The target is a protein from the nematode Caenorhabditis angaria that contains a DB domain, a domain of unknown function.

Target sequence: MKSQTLFTLLAFVVFSAQETTLPPIVRNASWECGADDISKSFSEFEIHSSCPELRDEINSCCLNHDKCYDDKKGQEYCDDIFCNCMDVRTRPSKECHKTASPTFCHAVRLFGHSAYEQGK

The binder is a nanobody (VHH) of 118 residues, with the binding loops CDR1, CDR2 and CDR3 set in a supporting framework.

Starting design: QVQLQESGGGLVQPGGSLRLSCIASGRTSSIHSVGWFRQVPGKERTFVSGISLSTGSTYYVNSVKGRFTISRDRAKNTVYLQMNSLKPEDTAVYYCAARLPYTFPPYWGQGTQVTVSS

Predicted structure:
């Protein structure tokens, strides 16, 4: 049961959501990318070493993701918004777009379930 | 898979120096970054310093800036932490951790004890 119409609608909806869901950039907030102090430390120094100019842009993706989980908007929904945010916001840096963006996205999809349940 | 082995810890007087080594083996060409962490009994591991193996950039927490230097020797697959002007509050077990691209959690060494006391 694979209709071209169904696939087209799903793809279009995903692209539209991506364009309308970028969170506002928050300047100089504490670093929130990571599930624990170890992952936050690695992510912070890796961003500092590769694209320090994008710190606030990237952190805003993480802040919004945390809020999305806390608001119980659905783990897959929150992760999709986060991964799109990381993809778009890291494009000015080849290094961060190639490594940090997919790494952060992969981490929330693989390890986000317990964080999502914790916030209920 | 990556294995890490720390060495170079020991007992030193305040103001002294130690150099820690973190030797990596296994799929070492895949390592993206290396961090040094330290842990005192009853507390969580805390970040000390890190180095990106792709860019060479280094990072230090404020409490060790100017006293500690992280560096690497690519030929030996080794990352060093030179610790100068040691203080009693630097006493801890020091761990190195290596992160590969697209993976969490990091690989850990077994730790090496650093004790700064008279």
């Amino acid at each position: 049961m694979k209709s071209q119409t169904l696939f087209t609608l799903l793809a279009f909806v995903v692209f539209s959501a991506q364009e309308t869901t970028l969170p506002p950039i928050v300047r100089n907030a504490s670093w929130e990318c990571g599930a624990d102090d170890i992952s936050k430390s690695f992510s912070e120094f890796e961003i500092h070493s590769s694209c320090p100019e994008l710190r606030d842009e990237i952190n805003s993706c993480c802040l919004n993701h945390d809020k999305c989980y806390d608001d119980k908007k659905g783990q897959e929904y929150c992760d999709d918004i986060f991964c799109n945010c990381m993809d778009v916001r890291t494009r000015p840096s080849k290094e961060c777009h190639k490594t940090a963006s997919p790494t952060f996205c992969h981490a929330v999809r693989l390890f986000g379930h317990s964080a999502y349940e914790q916030g209920k | 898979q990556v294995q890490l082995q720390e060495s170079g810890g020991g007992l030193v007087q305040p103001g002294g120096s130690l150099r820690l080594s973190c030797i990596a083996s296994g799929r070492t060409s895949s390592i993206h970054s290396v961090g040094w962490f330290r842990q005192v009994p009853g507390k969580e591991r805390t970040f000390v310093s890190g180095i990106s193996l792709s860019t060479g950039s280094t990072y230090y927490v404020n409490s060790v800036k100017g006293r500690f230097t992280i560096s690497r020797d690519r030929a030996k697959n080794t990352v060093y932490l030179q610790m100068n002007s040691l203080k009693p509050e630097d006493t801890a077990v020091y761990y190195c951790a290596a992160r590969l691209p697209y993976t969490f959690p990091p690989y850990w060494g077994q730790g090496t004890q650093v004790t700064v006391s008279s």

The site on the target is mostly helical. One stretch includes I38, F42, F45, E46 and S49, and another runs from E95 to F111. Numbering is sequential along each chain and follows no antibody scheme. All structures and outcomes here come from computation, and none has been measured in an experiment. Each variant is made from the running best, which at first is the starting design, and is compared with it.

## P105I in CDR3

Is the P105I variant a stronger binder? No, it is predicted to be weaker. The proline has no lasting contact with the target, while isoleucine reaches target F111, and binder F104 gains packing next door. In CDR1, however, H32 and S33 lose their hold on target E46. Replacing a rigid proline may shift the fit well beyond its own position. The starting design stays.

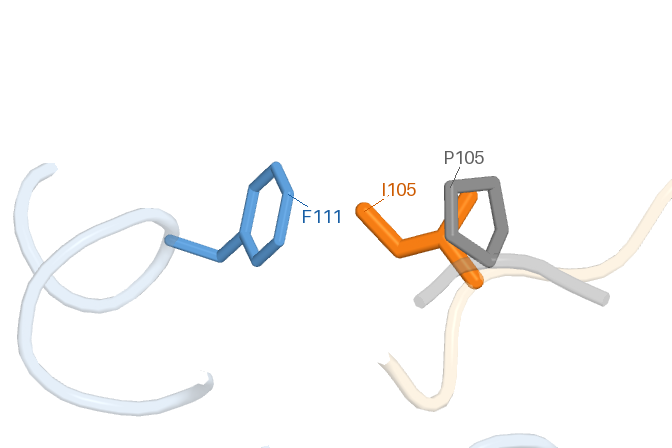
P105I beside target F111, with the old side chain in gray, the new one in orange and the target in blue. Dashes in these pictures mark polar contacts in a single prediction; the text goes by what most predictions agree on, which may be fewer bonds.

## F104K in CDR3

How does F104K change affinity for the target? The prediction is a large drop. The binder's phenylalanine rests against target S39, T103 and A107, whereas lysine finds no stable partner. Binder Y102 also rearranges its contacts, and binder S54 loses its hydrogen bond to target E95. A flexible, charged side chain is probably a poor substitute for a ring on this uncharged patch, and the mutation is dropped.

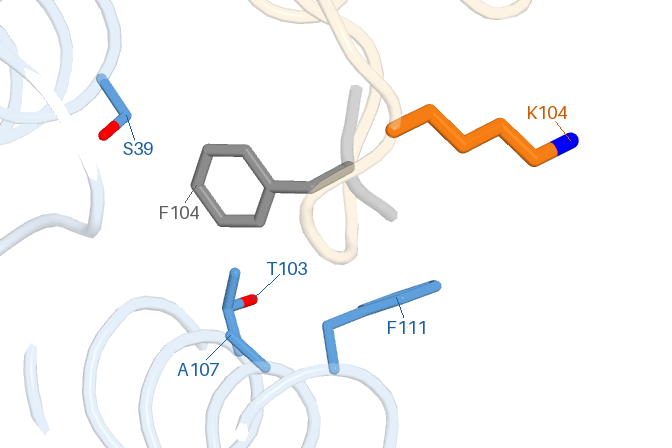
F104K with target S39, T103, A107 and F111.

## S54K, S57H and R99Y

What is the expected effect of combining S54K and S57H in CDR2 with R99Y in CDR3? Binding is expected to diminish greatly. In the running best, binder S54 hydrogen-bonds to target E95, and binder S57 touches target S49. Binder R99 lies against target F42 and forms a salt bridge with target E46. The variant cannot be placed reliably on the target, so no single mutation can be blamed, and none is kept.

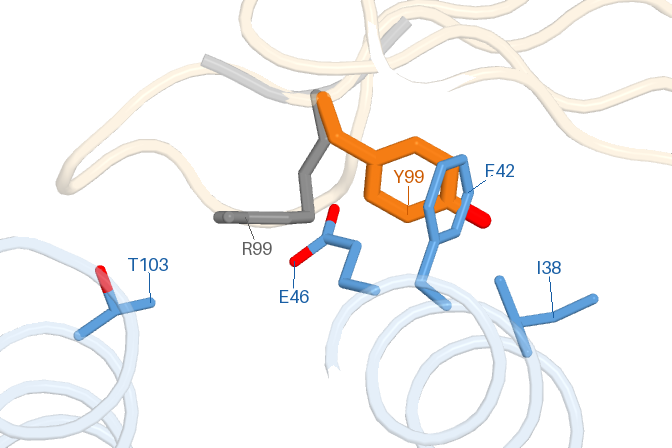
R99Y with target I38, F42, E46 and T103, the variant laid onto the earlier design's pose.

## Y102N in CDR3

With Y102N, does binding go up, go down or stay flat? Down, by prediction. The tyrosine covers target P102 and T103 and hydrogen-bonds to the backbone of target K98, while its own backbone bonds to target T103. Asparagine offers only a hydrogen bond to target T103, and binder F104 slips off target T103 and A107. The ring seems to help seat this part of the loop, and tyrosine stays.

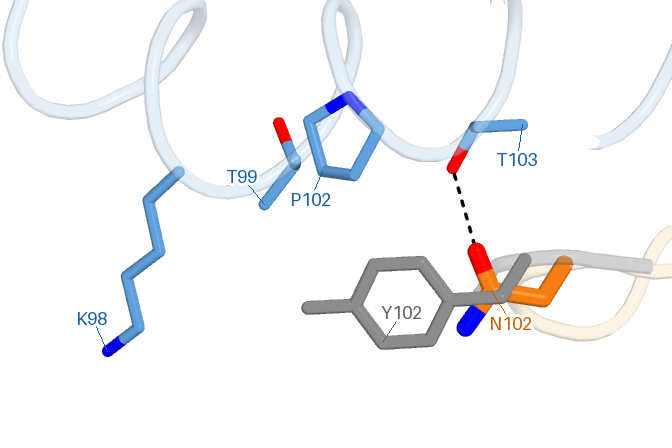
Y102N with target K98, T99, P102 and T103.

## S57N, R99Y and P101K

Does a variant with S57N in CDR2, plus R99Y and P101K in CDR3, bind less or more tightly than the running best? Far less tightly, as modelled. It gives up the arginine that pairs with target E46, the serine on target S49 and a proline that grazes target T103. No trustworthy pose emerges to show what the replacements do, and the variant is set aside.

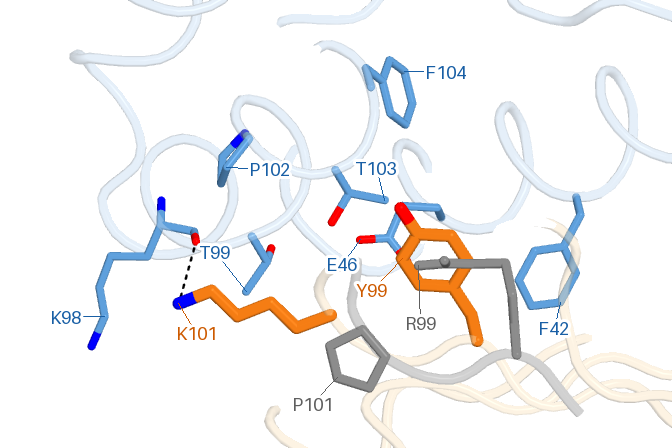
R99Y and P101K with target F42, E46, K98, T99, P102, T103 and F104.

## S57N in CDR2

Is S57N alone tolerated without loss of affinity? Yes, predicted affinity is about unchanged. Asparagine keeps serine's contact with target S49 and adds a hydrogen bond to its backbone, as does binder T55. Elsewhere, binder R99 loses packing against target E46, and binder Y102 loses its backbone bond to target T103. These shifts may cancel out. S57N alone does not account for the previous result, and the running best keeps its serine.

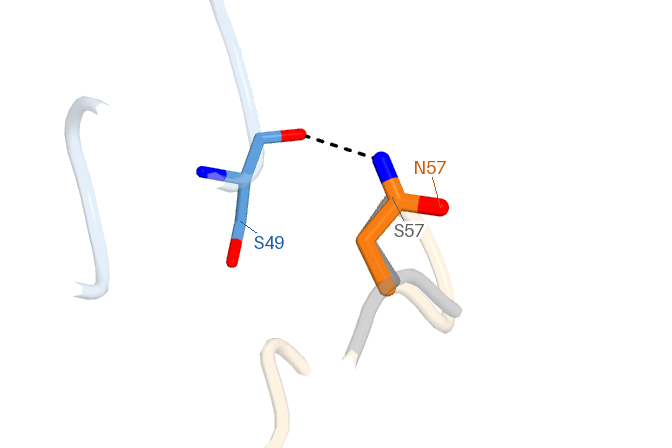
S57N beside target S49.

## S33N in CDR1

Does S33N make a stronger binder? No, the computed binding is much weaker. Serine sits against target F45 and E46 and hydrogen-bonds to the glutamate. Asparagine touches only target F45, and binder R99 also loses packing against target E46. The amide may fit awkwardly beside this charge pair, and it is not carried forward.

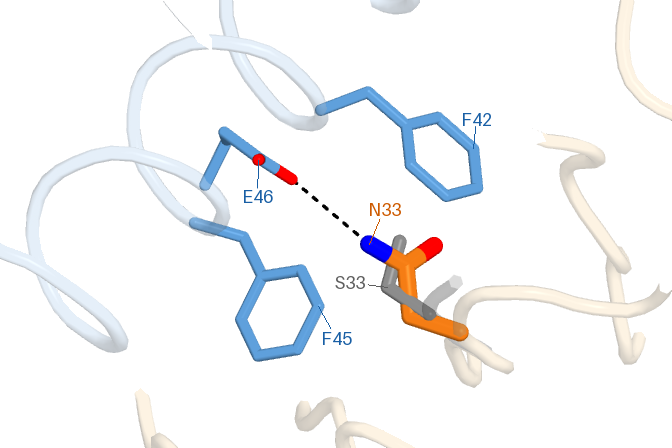
S33N with target F42, F45 and E46.

## R99I in CDR3

What does R99I do to affinity? It is predicted to lower it sharply. Arginine suits this spot because its long chain can lie along target F42 while its positive tip pairs with target E46. Isoleucine is shorter, branched and uncharged, and the variant has no dependable placement. This single mutation shows that the position matters in the model, plausibly through both reach and charge. Arginine stays.

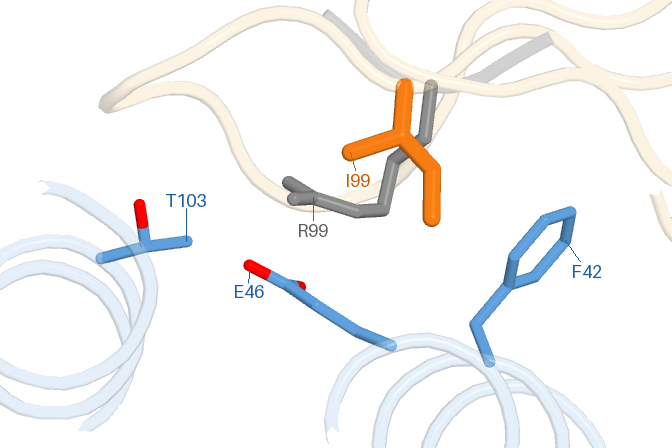
R99I with target F42, E46 and T103.

## S33T in CDR1

What effect should we expect from S33T? It is expected to diminish binding greatly. Threonine adds only a methyl group, and like serine it touches target F45 and E46 and hydrogen-bonds to the latter. The contacts do not explain the loss. Even a chemically conservative mutation can be costly, and this one is discarded.

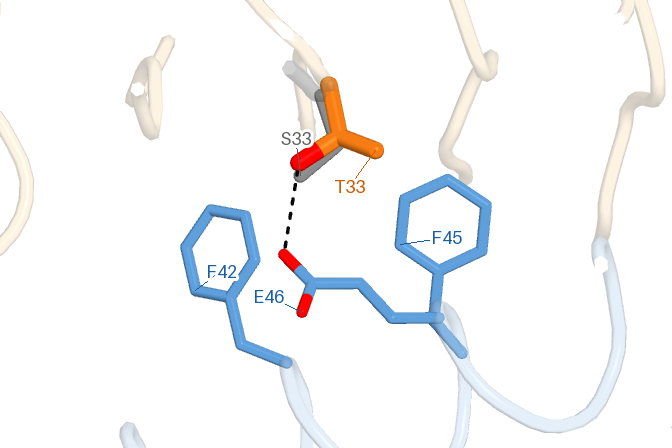
S33T with target F42, F45 and E46.

## G50A, S52T and S57L

Up, down or flat: where do G50A, S52T and S57L, all in CDR2, take binding? Far down, in the prediction. Binder G50 and S52 only skim target F45, with S52 also near target S49, which binder S57 touches. Each replacement is larger, so crowding is possible, but the variant's pose is too uncertain to show it or to single out a cause. The running best is unchanged.

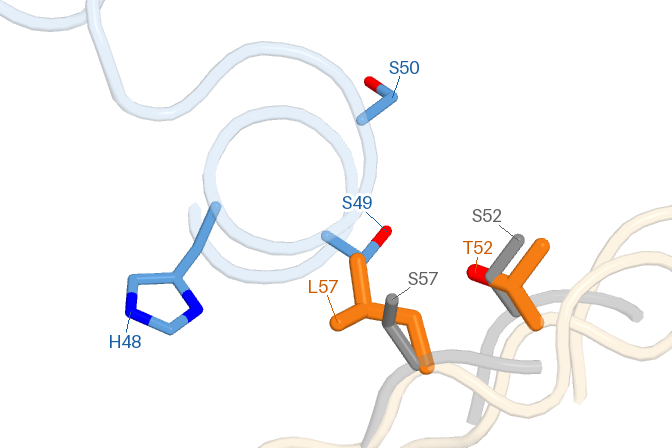
S52T and S57L with target H48, S49 and S50, the variant laid onto the earlier design's pose.

## P106L in CDR3

Does the P106L variant hold the target less or more tightly than the running best? More tightly, as computed. Both proline and leucine rest on target F42, but the longer, more adaptable leucine may fit the ring better. Binder S33 now meets target F42 too, although binder H32 and S33 lose packing against target E46, and binder F37 leaves target S41. P106L is carried forward in the new running best.

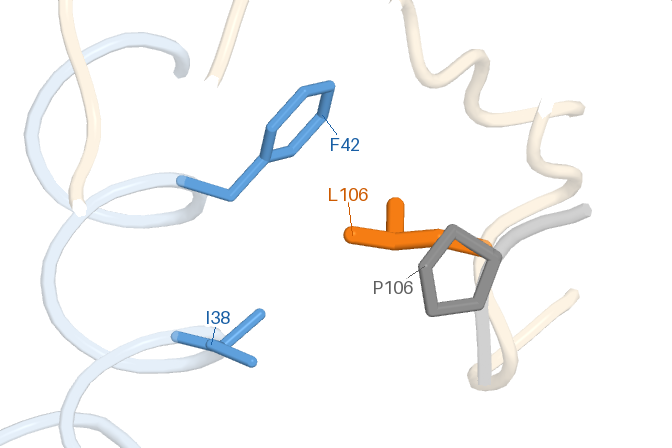
P106L with target I38 and F42.

## T103V in CDR3

Can the binder take T103V without losing affinity? Yes, and predicted affinity even improves. Valine has nearly the shape of threonine, with a methyl in place of the hydroxyl. Either residue only brushes the target's own T103, so the contacts leave the gain unexplained. T103V joins P106L in the running best.

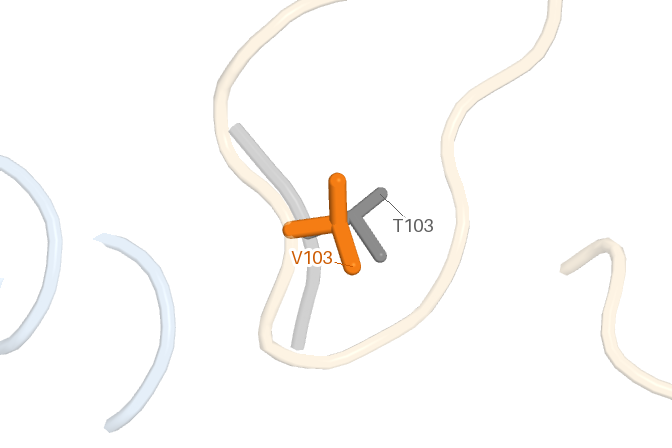
T103V on the binder, with no target residue close enough to be drawn.

## S33F in CDR1

Is the S33F variant a stronger binder? No, it is predicted to bind about as well. Phenylalanine keeps serine's contacts with target F42 and F45 and trades the hydrogen bond to target E46 for packing. Binder F47 gains contact with target F42, while binder H32 loses a hydrogen bond to target E95. Aromatic packing may make up for the lost bonds, so size alone seems not to govern this position. Serine remains.

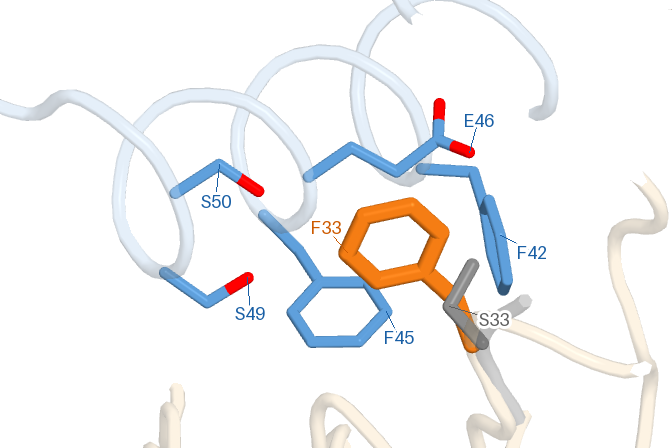
S33F with target F42, F45, E46, S49 and S50.

## S52M, L53W and S57T

How do S52M, L53W and S57T together in CDR2 change affinity? They are predicted to raise it. Where binder S52 hardly reaches the target, methionine lies across target F45, E46 and S49. Binder position 53 has no persistent contact as either leucine or tryptophan, and binder T57 stays against target S49. Binder F47 gains contact with target F42, while hydrogen bonds to target E95 and the backbone of target S49 disappear.

Better packing may outweigh those bonds, though no mutation can be credited separately. All three enter the running best.

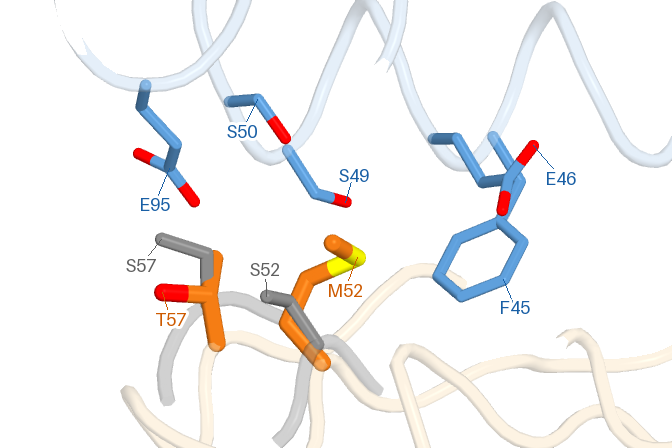
S52M and S57T with target F45, E46, S49, S50 and E95.

## T57N in CDR2

What is T57N expected to do to binding? It is expected to have essentially no effect. Threonine leans on target S49, while asparagine hydrogen-bonds to that residue's backbone. Together with the earlier S57N result, this suggests that several small polar side chains serve about equally here. The running best keeps threonine.

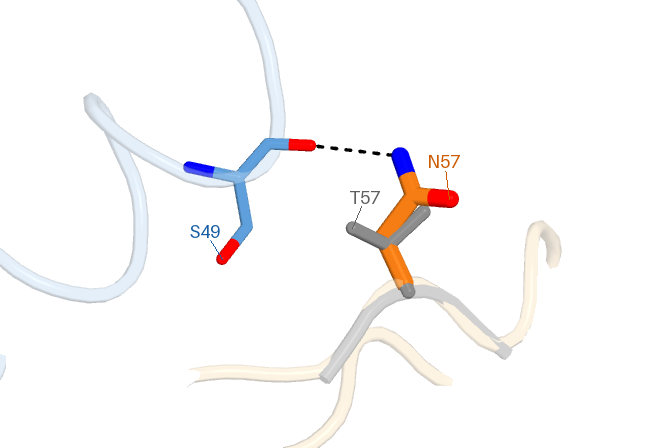
T57N beside target S49.

## S33G, T57S and F104W

Is binding up, down or flat with S33G in CDR1, T57S in CDR2 and F104W in CDR3? About flat, as modelled. Tryptophan keeps the phenylalanine's contacts with target S39 and A107 and extends to target G34, F104 and F111. Meanwhile, glycine loses the hydrogen bond to target E46 and only skims target F42 and F45, and the new serine scarcely meets target S49. Binder F47 and M52 also lose some packing. The larger ring may offset these losses, but it is not tested alone, and the variant is not kept.

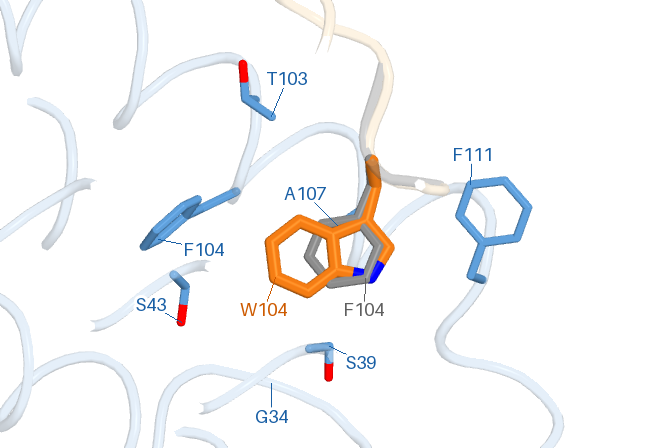
F104W with target G34, S39, S43, T103, F104, A107 and F111.

## G50Y in CDR2

Would the G50Y variant bind less or more tightly than the running best? Much less tightly, according to the prediction. Glycine lies just within reach of target F45, and with tyrosine in its place no reliable complex is found. There may simply be no room for a ring, either against the target or among the binder's own side chains. Glycine stays.

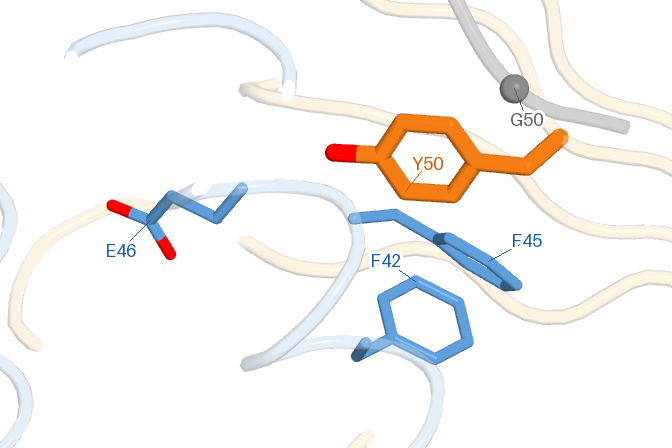
G50Y with target F42, F45 and E46.

## M52L in CDR2

Is M52L tolerated without loss of affinity? Yes, with computed affinity about the same. Leucine keeps methionine's contacts with target F45 and S49 and exchanges target E46 for target S50. Binder H32 now touches target E46 and hydrogen-bonds to it. Either hydrophobic side chain appears able to cover this patch, and the running best retains methionine.

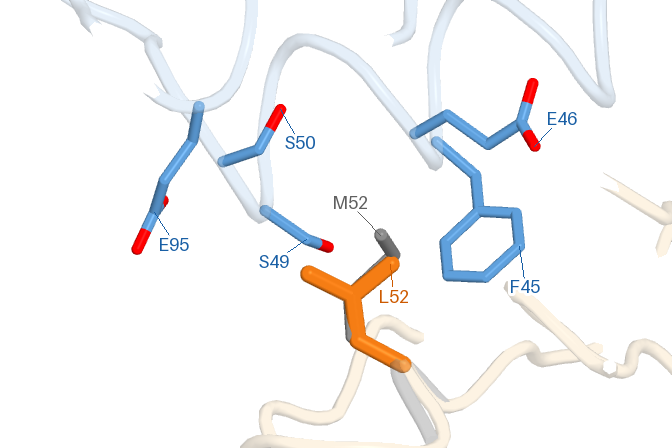
M52L with target F45, E46, S49, S50 and E95.

## What this target asks of a binder

The best design overall carries S52M, L53W, S57T, T103V and P106L. It is predicted to bind far better than the starting design, and its interface is modelled with confidence.

Final design: QVQLQESGGGLVQPGGSLRLSCIASGRTSSIHSVGWFRQVPGKERTFVSGIMWSTGTTYYVNSVKGRFTISRDRAKNTVYLQMNSLKPEDTAVYYCAARLPYVFPLYWGQGTQVTVSS

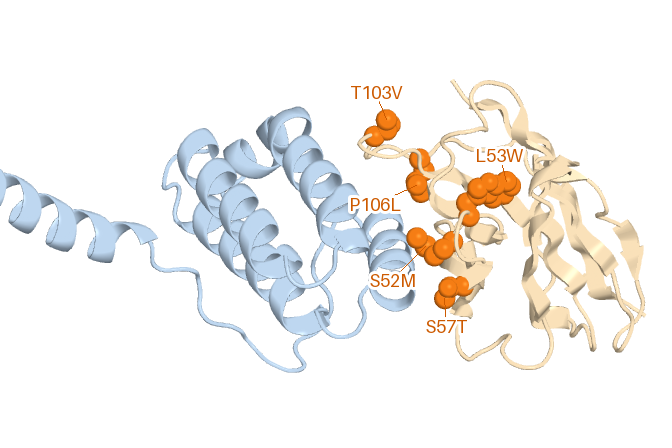
The whole final complex, with the target in pale blue, the binder in pale orange and the side chains that differ from the start as orange spheres.

The predictions favor a binder that covers target I38, F42 and F45 with hydrophobic and aromatic side chains. Framework residues F37, F47, Y59 and W108 supply much of that surface, although no variant tests them. Leucine is favored over proline at binder position 106, against target F42. Methionine or leucine suits binder position 52, beside target F45 and S49, bearing in mind that the gain with methionine comes together with L53W and S57T.

In CDR3, the predictions favor arginine at 99 to pair with target E46, tyrosine at 102 against target K98 and P102, and an aromatic ring at 104 against target S39 and A107. They also prefer valine to threonine at binder position 103, for reasons the contacts do not reveal, and proline to isoleucine at 105. Binder position 57 accepts small polar residues. At binder position 33, serine and phenylalanine fare about equally, while asparagine and threonine fare far worse in the starting design.

The other mutations to avoid are those that remove the binder's arginine at 99, replace its rings at 102 or 104 with a small polar or a charged side chain, or put a bulky residue in place of G50. Added contacts alone do not ensure better predicted binding, so each mutation needs to be judged by its effect on the whole interface.